# Tuning a nanobody against a YopX family protein

How can a nanobody grip a surface that is both oily and acidic? This site on a YopX family protein from Carnobacterium maltaromaticum mixes aromatic and aliphatic side chains with carboxylates and exposed backbone. A binder must cover the nonpolar parts without stranding polar groups away from water.

All structures and outcomes here are computed, not measured, with each mutation's effect inferred from a predicted interface.

Target sequence: MRETKFRGKVIGEFNELEALGIIDENGWVVGNLIQNGDHPMIVGDLVEIDDEYIVHDWWVSVIPESVGQYTGLKDKNGIEIYEGTVLKYDAPSKYKNLQTKHLVSFSDGRFDWKNDDYVLCHSTINYKEGYVVYGNIHDNPELLEVAK

Starting nanobody: QVQLQESGGGLVQAGGSLRLSCAASGGTYSPLLMGWFRQAPGKEREFVAASMSVEGGTYYADSVRGRFTISRDNAKNTVYLEMNSLKPEDTAVYYCAAVFAWTRGLYSESLYEFWGQGTQVTVSS

The predicted pose of the binder on its target:
Amino acid sequence: MRETKFRGKVIGEFNELEALGIIDENGWVVGNLIQNGDHPMIVGDLVEIDDEYIVHDWWVSVIPESVGQYTGLKDKNGIEIYEGTVLKYDAPSKYKNLQTKHLVSFSDGRFDWKNDDYVLCHSTINYKEGYVVYGNIHDNPELLEVAK
Amino acid sequence: QVQLQESGGGLVQAGGSLRLSCAASGGTYSPLLMGWFRQAPGKEREFVAASMSVEGGTYYADSVRGRFTISRDNAKNTVYLEMNSLKPEDTAVYYCAAVFAWTRGLYSESLYEFWGQGTQVTVSS
């Protein structure tokens, strides 16, 4: 069964949450999504408190446009691929002119790899054959800009 | 940056009531958790009460449970503390605090990112 989880960029700075392993060094959190209009939260597992309450172990408010669903795929380095990930084709030296960057997006019920020129759907890209996580559209919007 | 402005402090006789207010402004997003800490002279700052911006509940220190009521107006980004049956030991500077995350053990002041300047509450005998 494909793991269902989401990532989001935390609002604010939380050194204590990083020390607990809840957010990473770049301010990203992974967990379950509570979608609440323009106030989404990423939350931990449900836990029982005092034998009376079932609540999420932790709650993190995230920037709405940073929220991305896990695709179920990892790049060749084992890095998880989410909606909003920028993939780079890591071409061998003899194919350097084939290096392309693609934004992972979700449309029409599936994840696609796309740029300005074309869309590569999930079923046509073997993530183990050349694509690596290079960044994400929230932290690195410049990665998809056309060179001038 | 989120900025917090307290109001409503003052002098009141034991058994009396006060209502504190704290308005959040200056940020793009409403804080997940807003609440109150207090510091009596010569003591460490201690948790009083907190309210989540979503239906996640309200939380109270044992020393104030049943006497204080926290409420939140999300449209105004404002939290209120209704303090009833006040006692001289409630005398303190009350600080508004806010944060965009919650974890178990929310009573630690180190979890809160934004703080107000404080408002004095004095309960006379």

Numbering is sequential along each chain, not by an antibody scheme. Each mutant is built from the running best nanobody and compared with it.

## 1. S30D and F100Y

Ser30 in CDR1 grazes the target's His39. Phe100 in CDR3 lies against target Ile11, Phe14 and Ser61, hydrogen bonding to Ser61 through the backbone.

Predicted affinity rises, and both mutations are carried forward. Asp30 rests more fully on His39, while Tyr100 keeps the Ile11 and Ser61 interactions but leaves Phe14. A carboxylate may suit the neighboring histidine, though either mutation could be responsible.

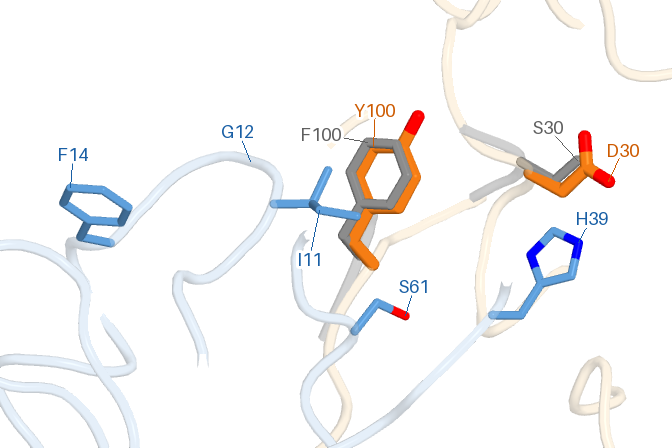
F100Y and S30D near target Ile11, Phe14, His39 and Ser61, with old side chains gray, new ones orange and target residues blue. Only one of the repeated predictions is pictured each time, with dashes for its possible hydrogen bonds; the text follows the consensus of the predictions, so the two can differ.

## 2. S53T

Ser53 in CDR2 only brushes the target's Asn36.

Predicted affinity is essentially unchanged, so serine stays. Thr53 finds no lasting partner, suggesting that its added methyl has little to cover.

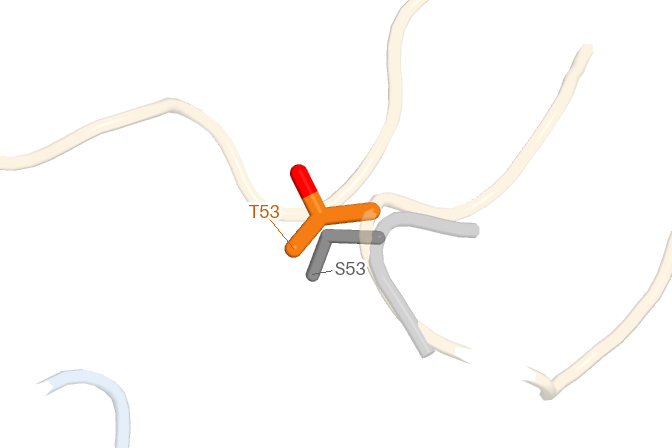
S53T, with no target residue close enough to be drawn.

## 3. Y59L and Y100L

Tyr59 in CDR2 has no consistent target contact. Tyr100 touches target Ile11 and hydrogen bonds to Ser61.

This mutant underperforms in silico and is dropped. The nanobody shifts: Leu59 reaches target Tyr53, Leu100 retains only Ile11, and new contacts form elsewhere, but the backbone bonds to target Ser61 and Trp59 disappear. An aromatic ring at 100 may help keep CDR3 aligned, although Y59L could also drive the shift.

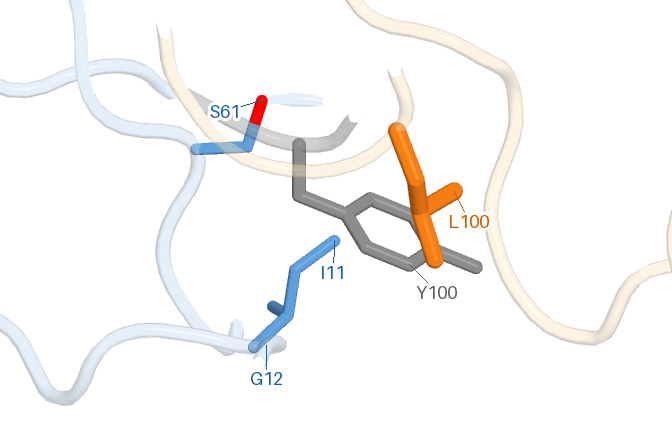
Y100L beside target Ile11, Gly12 and Ser61.

## 4. Y100F and R104P

Tyr100 sits on target Ile11 and Ser61. Arg104, also in CDR3, lies along target Ile49 and holds Asp57 through a salt bridge and a backbone hydrogen bond.

Predicted affinity falls sharply, no reliable complex emerges, and the pair is discarded. Phe100 was accommodated in the starting design, so suspicion leans toward proline, which lacks both a positive charge and a backbone NH.

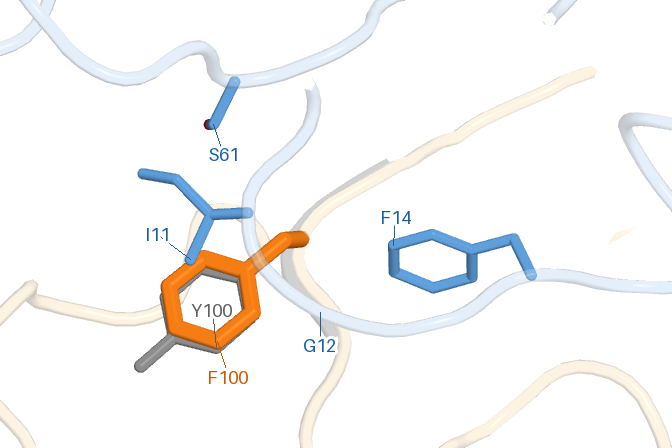
Y100F among target Ile11, Gly12, Phe14 and Ser61.

## 5. L32W

Leu32 in CDR1 nestles against the target's Met41 and Trp59.

The mutation is predicted to impair binding severely, and leucine stays. The nanobody can no longer be placed with confidence, plausibly because an indole is too large for the space leucine fills.

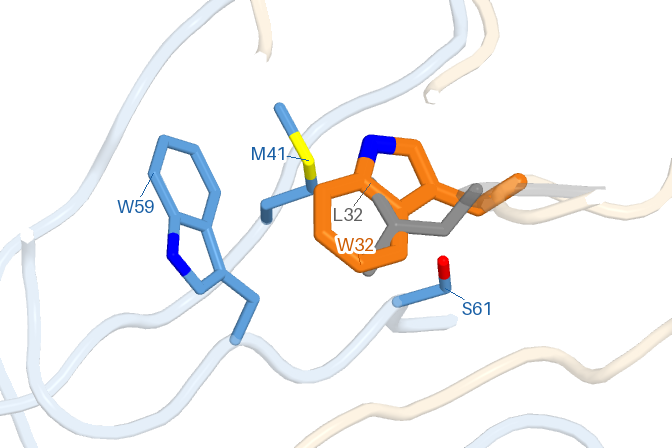
L32W near target Met41, Trp59 and Ser61.

## 6. Y29G and R104S

Tyr29 in CDR1 covers target Ile11 and Pro64, while Arg104 spans target Ile49 and Asp57.

Predicted affinity is much lower, the binding geometry is uncertain, and neither mutation is kept. Glycine removes a ring from a nonpolar patch, and serine cannot form a salt bridge. Either loss might suffice.

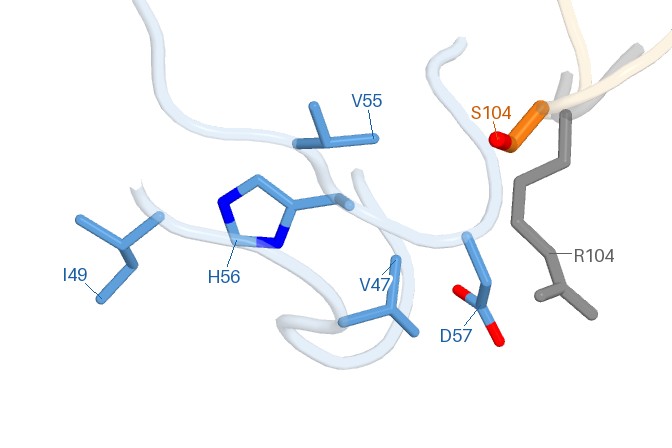
R104S with target Val47, Ile49, His56 and Asp57.

## 7. D30L and A101E

Asp30 leans on the target's His39. Ala101 in CDR3 tucks against target Leu17 and Val60.

Together these are predicted to diminish binding greatly and are rejected. With no trustworthy structure to inspect, one possible explanation is that glutamate forces a charge into a small hydrophobic recess. Losing Asp30 may contribute too.

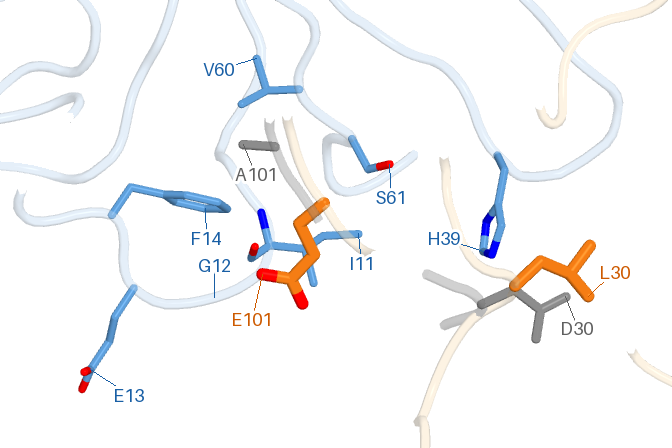
A101E and D30L around target Phe14, His39, Val60 and Ser61.

## 8. S53V

Ser53 makes only glancing contact with target Asn36.

Predicted affinity holds level, and the running best is unchanged. Val53 does reach target His39, but to no evident advantage. With serine, threonine and valine performing alike, this position seems peripheral.

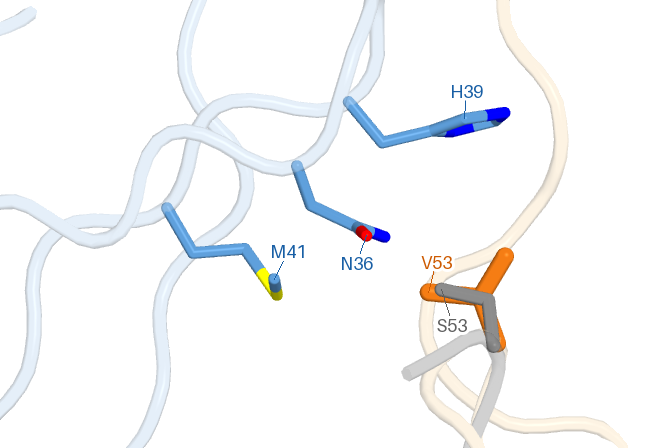
S53V near target Asn36, His39 and Met41.

## 9. W102S

Trp102 in CDR3 contacts target Val55 and Trp59 and pairs with the backbone of Trp59.

Predicted affinity falls, so tryptophan remains. Ser102 preserves the Trp59 contact and backbone bond but loses Val55. The nanobody's Arg104 also lets go of target Ile49 and its salt bridge, and Leu111 leaves target Glu16. The indole probably both buries nonpolar surface and braces the loop.

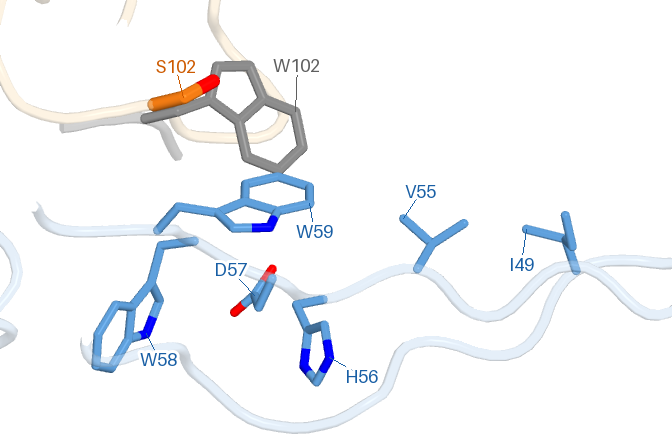
W102S with target Val55, Asp57, Trp58 and Trp59.

## 10. R104L and E113R

Arg104 engages target Ile49 and Asp57. Glu113, late in CDR3, skims target Gly12 and Glu13.

The mutant underperforms badly in silico, gives no dependable arrangement and is set aside. Leucine could offer Ile49 a hydrophobic partner but cannot complement the charge of Asp57. Every Arg104 replacement so far has fared very poorly, which implicates the arginine, though each came with a second mutation.

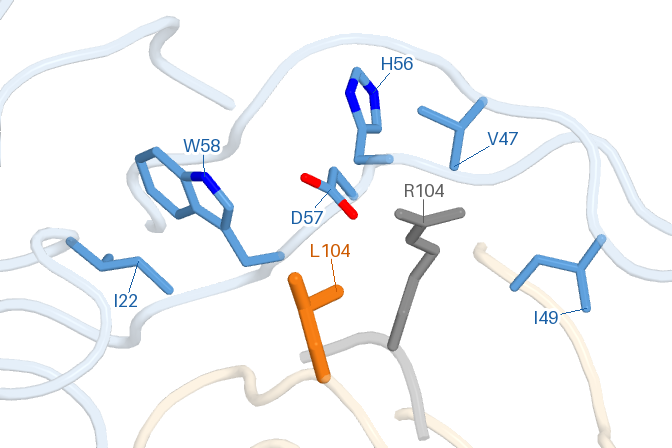
R104L laid onto the earlier design's pose, near target Val47, Ile49 and Asp57.

## 11. V99S

Val99, near the start of CDR3, has no persistent target contact in the running best.

Predicted affinity is higher, and Ser99 is adopted. It makes no steady contact either. Elsewhere, Ala101 leaves target Val60, Leu111 slips from target Glu16, and Arg104 loses its backbone bond to target Asp57. The contacts do not explain the gain; a smaller residue may let the loop settle differently.

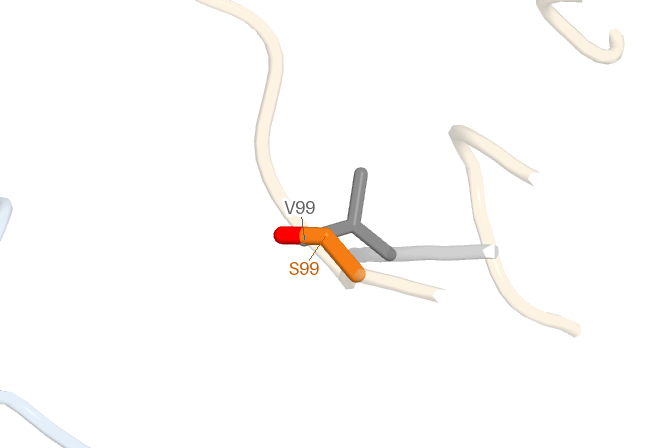
V99S, with no target residue near enough to be shown.

## 12. A101V

Ala101 now rests on the target's Leu17.

Valine is predicted to diminish binding and is not retained. Yet it touches both Leu17 and target Val60, and the nanobody's Thr103 gains contact with target Trp58. More contact need not mean a better fit: the branched side chain may crowd this spot or strain the loop.

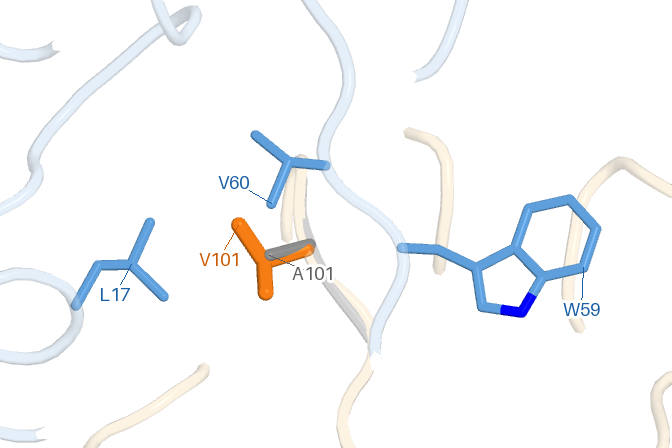
A101V beside target Leu17, Trp59 and Val60.

## 13. L111F

Leu111 in CDR3 sits at the fringe of target Glu16.

Predicted affinity hardly moves, and leucine is kept. Phe111 is just as loosely engaged, although the nanobody's Tyr29 picks up target Ile63. The larger ring apparently finds little to bury.

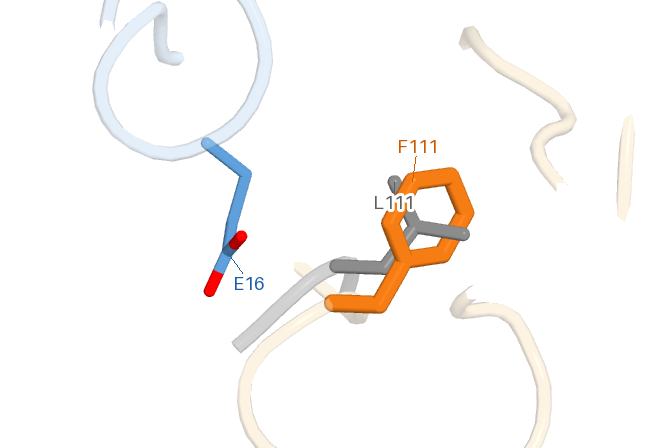
L111F next to target Glu16.

## 14. T103D

Thr103 in CDR3 lightly contacts target Leu17, Leu20, Ile22, Asp57 and Trp58.

Predicted affinity falls steeply, and threonine stays. Asp103 presses against Leu17 and brings its negative charge close to Asp57, while the nanobody's Ala101 trades Leu17 for target Phe14 and Val60. Arg104 regains its backbone bond to Asp57, but repulsion and the cost of dehydrating a carboxylate likely outweigh this.

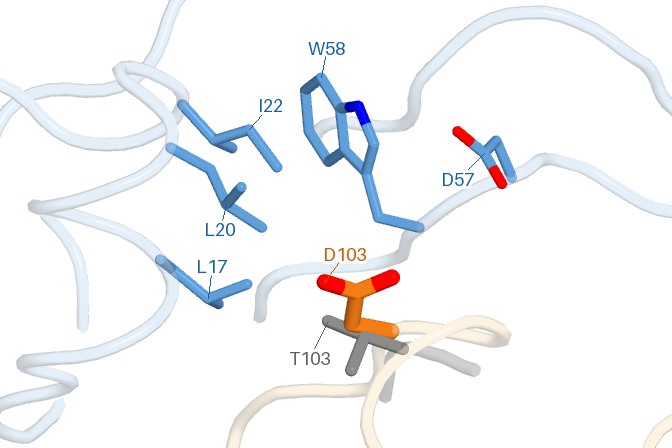
T103D among target Leu17, Leu20, Ile22, Asp57 and Trp58.

## 15. Y100G and A101Y

Tyr100 meets target Ile11 and hydrogen bonds to Ser61, and Ala101 touches target Leu17.

Predicted affinity is far lower, with no credible docking, and both mutations are dropped. Glycine removes a ring and may loosen the backbone, while tyrosine adds bulk where even valine was unfavorable. Their effects cannot be separated.

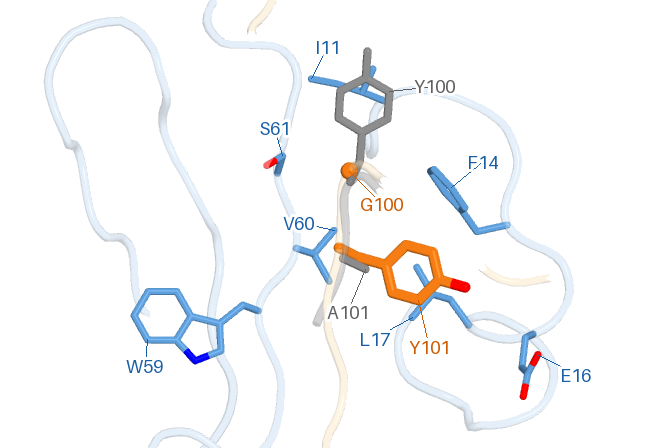
Y100G and A101Y near target Ile11, Phe14, Leu17, Val60 and Ser61.

## 16. S110N and E113L

In CDR3, Ser110 hydrogen bonds to target Glu16, and Glu113 to the backbone of target Glu13.

The pair is predicted to improve binding and joins the running best. Both hydrogen bonds go, but Asn110 lies against Glu16 and Leu113 covers target Phe14. Ala101 adds target Phe14 and Val60, while Tyr100 loses part of its hydrogen bonding to target Ser61. Replacing an acid near target glutamates with a hydrophobe is a plausible reason, though Asn110 may share the credit.

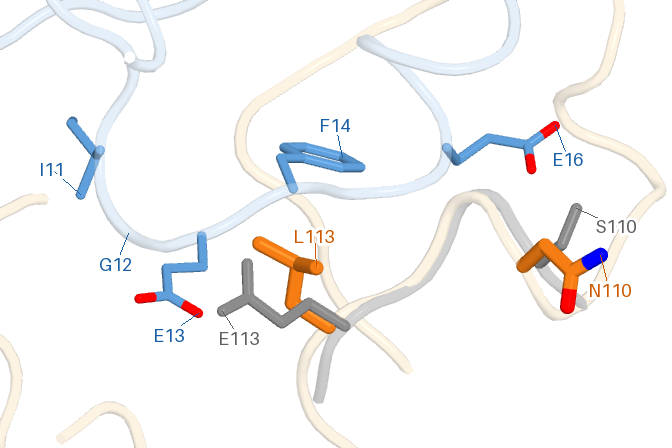
E113L and S110N with target Glu13, Phe14 and Glu16.

## What this target wants

The best design is mutant 16, carrying S30D, V99S, F100Y, S110N and E113L. Its interface is modelled confidently, and its predicted affinity is much higher than the starting nanobody's.

Final sequence: QVQLQESGGGLVQAGGSLRLSCAASGGTYDPLLMGWFRQAPGKEREFVAASMSVEGGTYYADSVRGRFTISRDNAKNTVYLEMNSLKPEDTAVYYCAASYAWTRGLYSENLYLFWGQGTQVTVSS

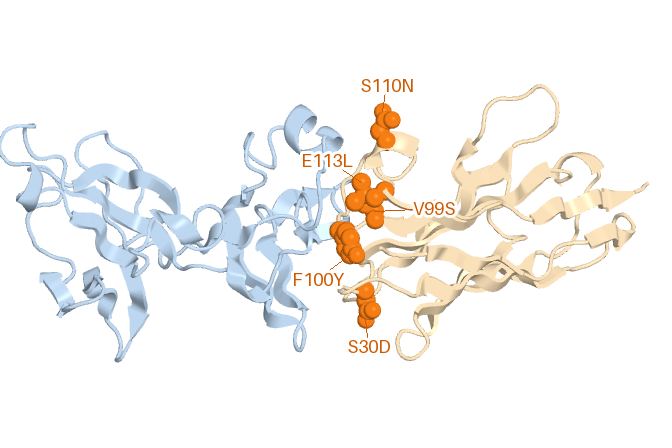
The final complex, with the target pale blue, the nanobody pale orange and side chains that differ from the start as orange spheres.

The predictions favor an interface centered on CDR3, with backbone hydrogen bonds from Tyr100 to target Ser61 and from Trp102 to target Trp59. They favor aromatic rings at 100 and 102, a small alanine between them, and serine over valine at 99. Arginine at 104 appears to suit target Ile49 and Asp57, although that evidence comes from paired mutations.

Around this core, the favored design covers target Phe14 with Ala101, Leu111 and Leu113, and meets target Glu16 with neutral Asn110. Its Tyr29 covers target Ile11 and Pro64, while Leu32, Met52 and Val54 gather around target Trp59. Positions 53 and 111 tolerate the substitutions tried.

The predictions disfavor extra bulk at 32 or 101, a small side chain at 102, and a negative charge at 103, beside target Asp57.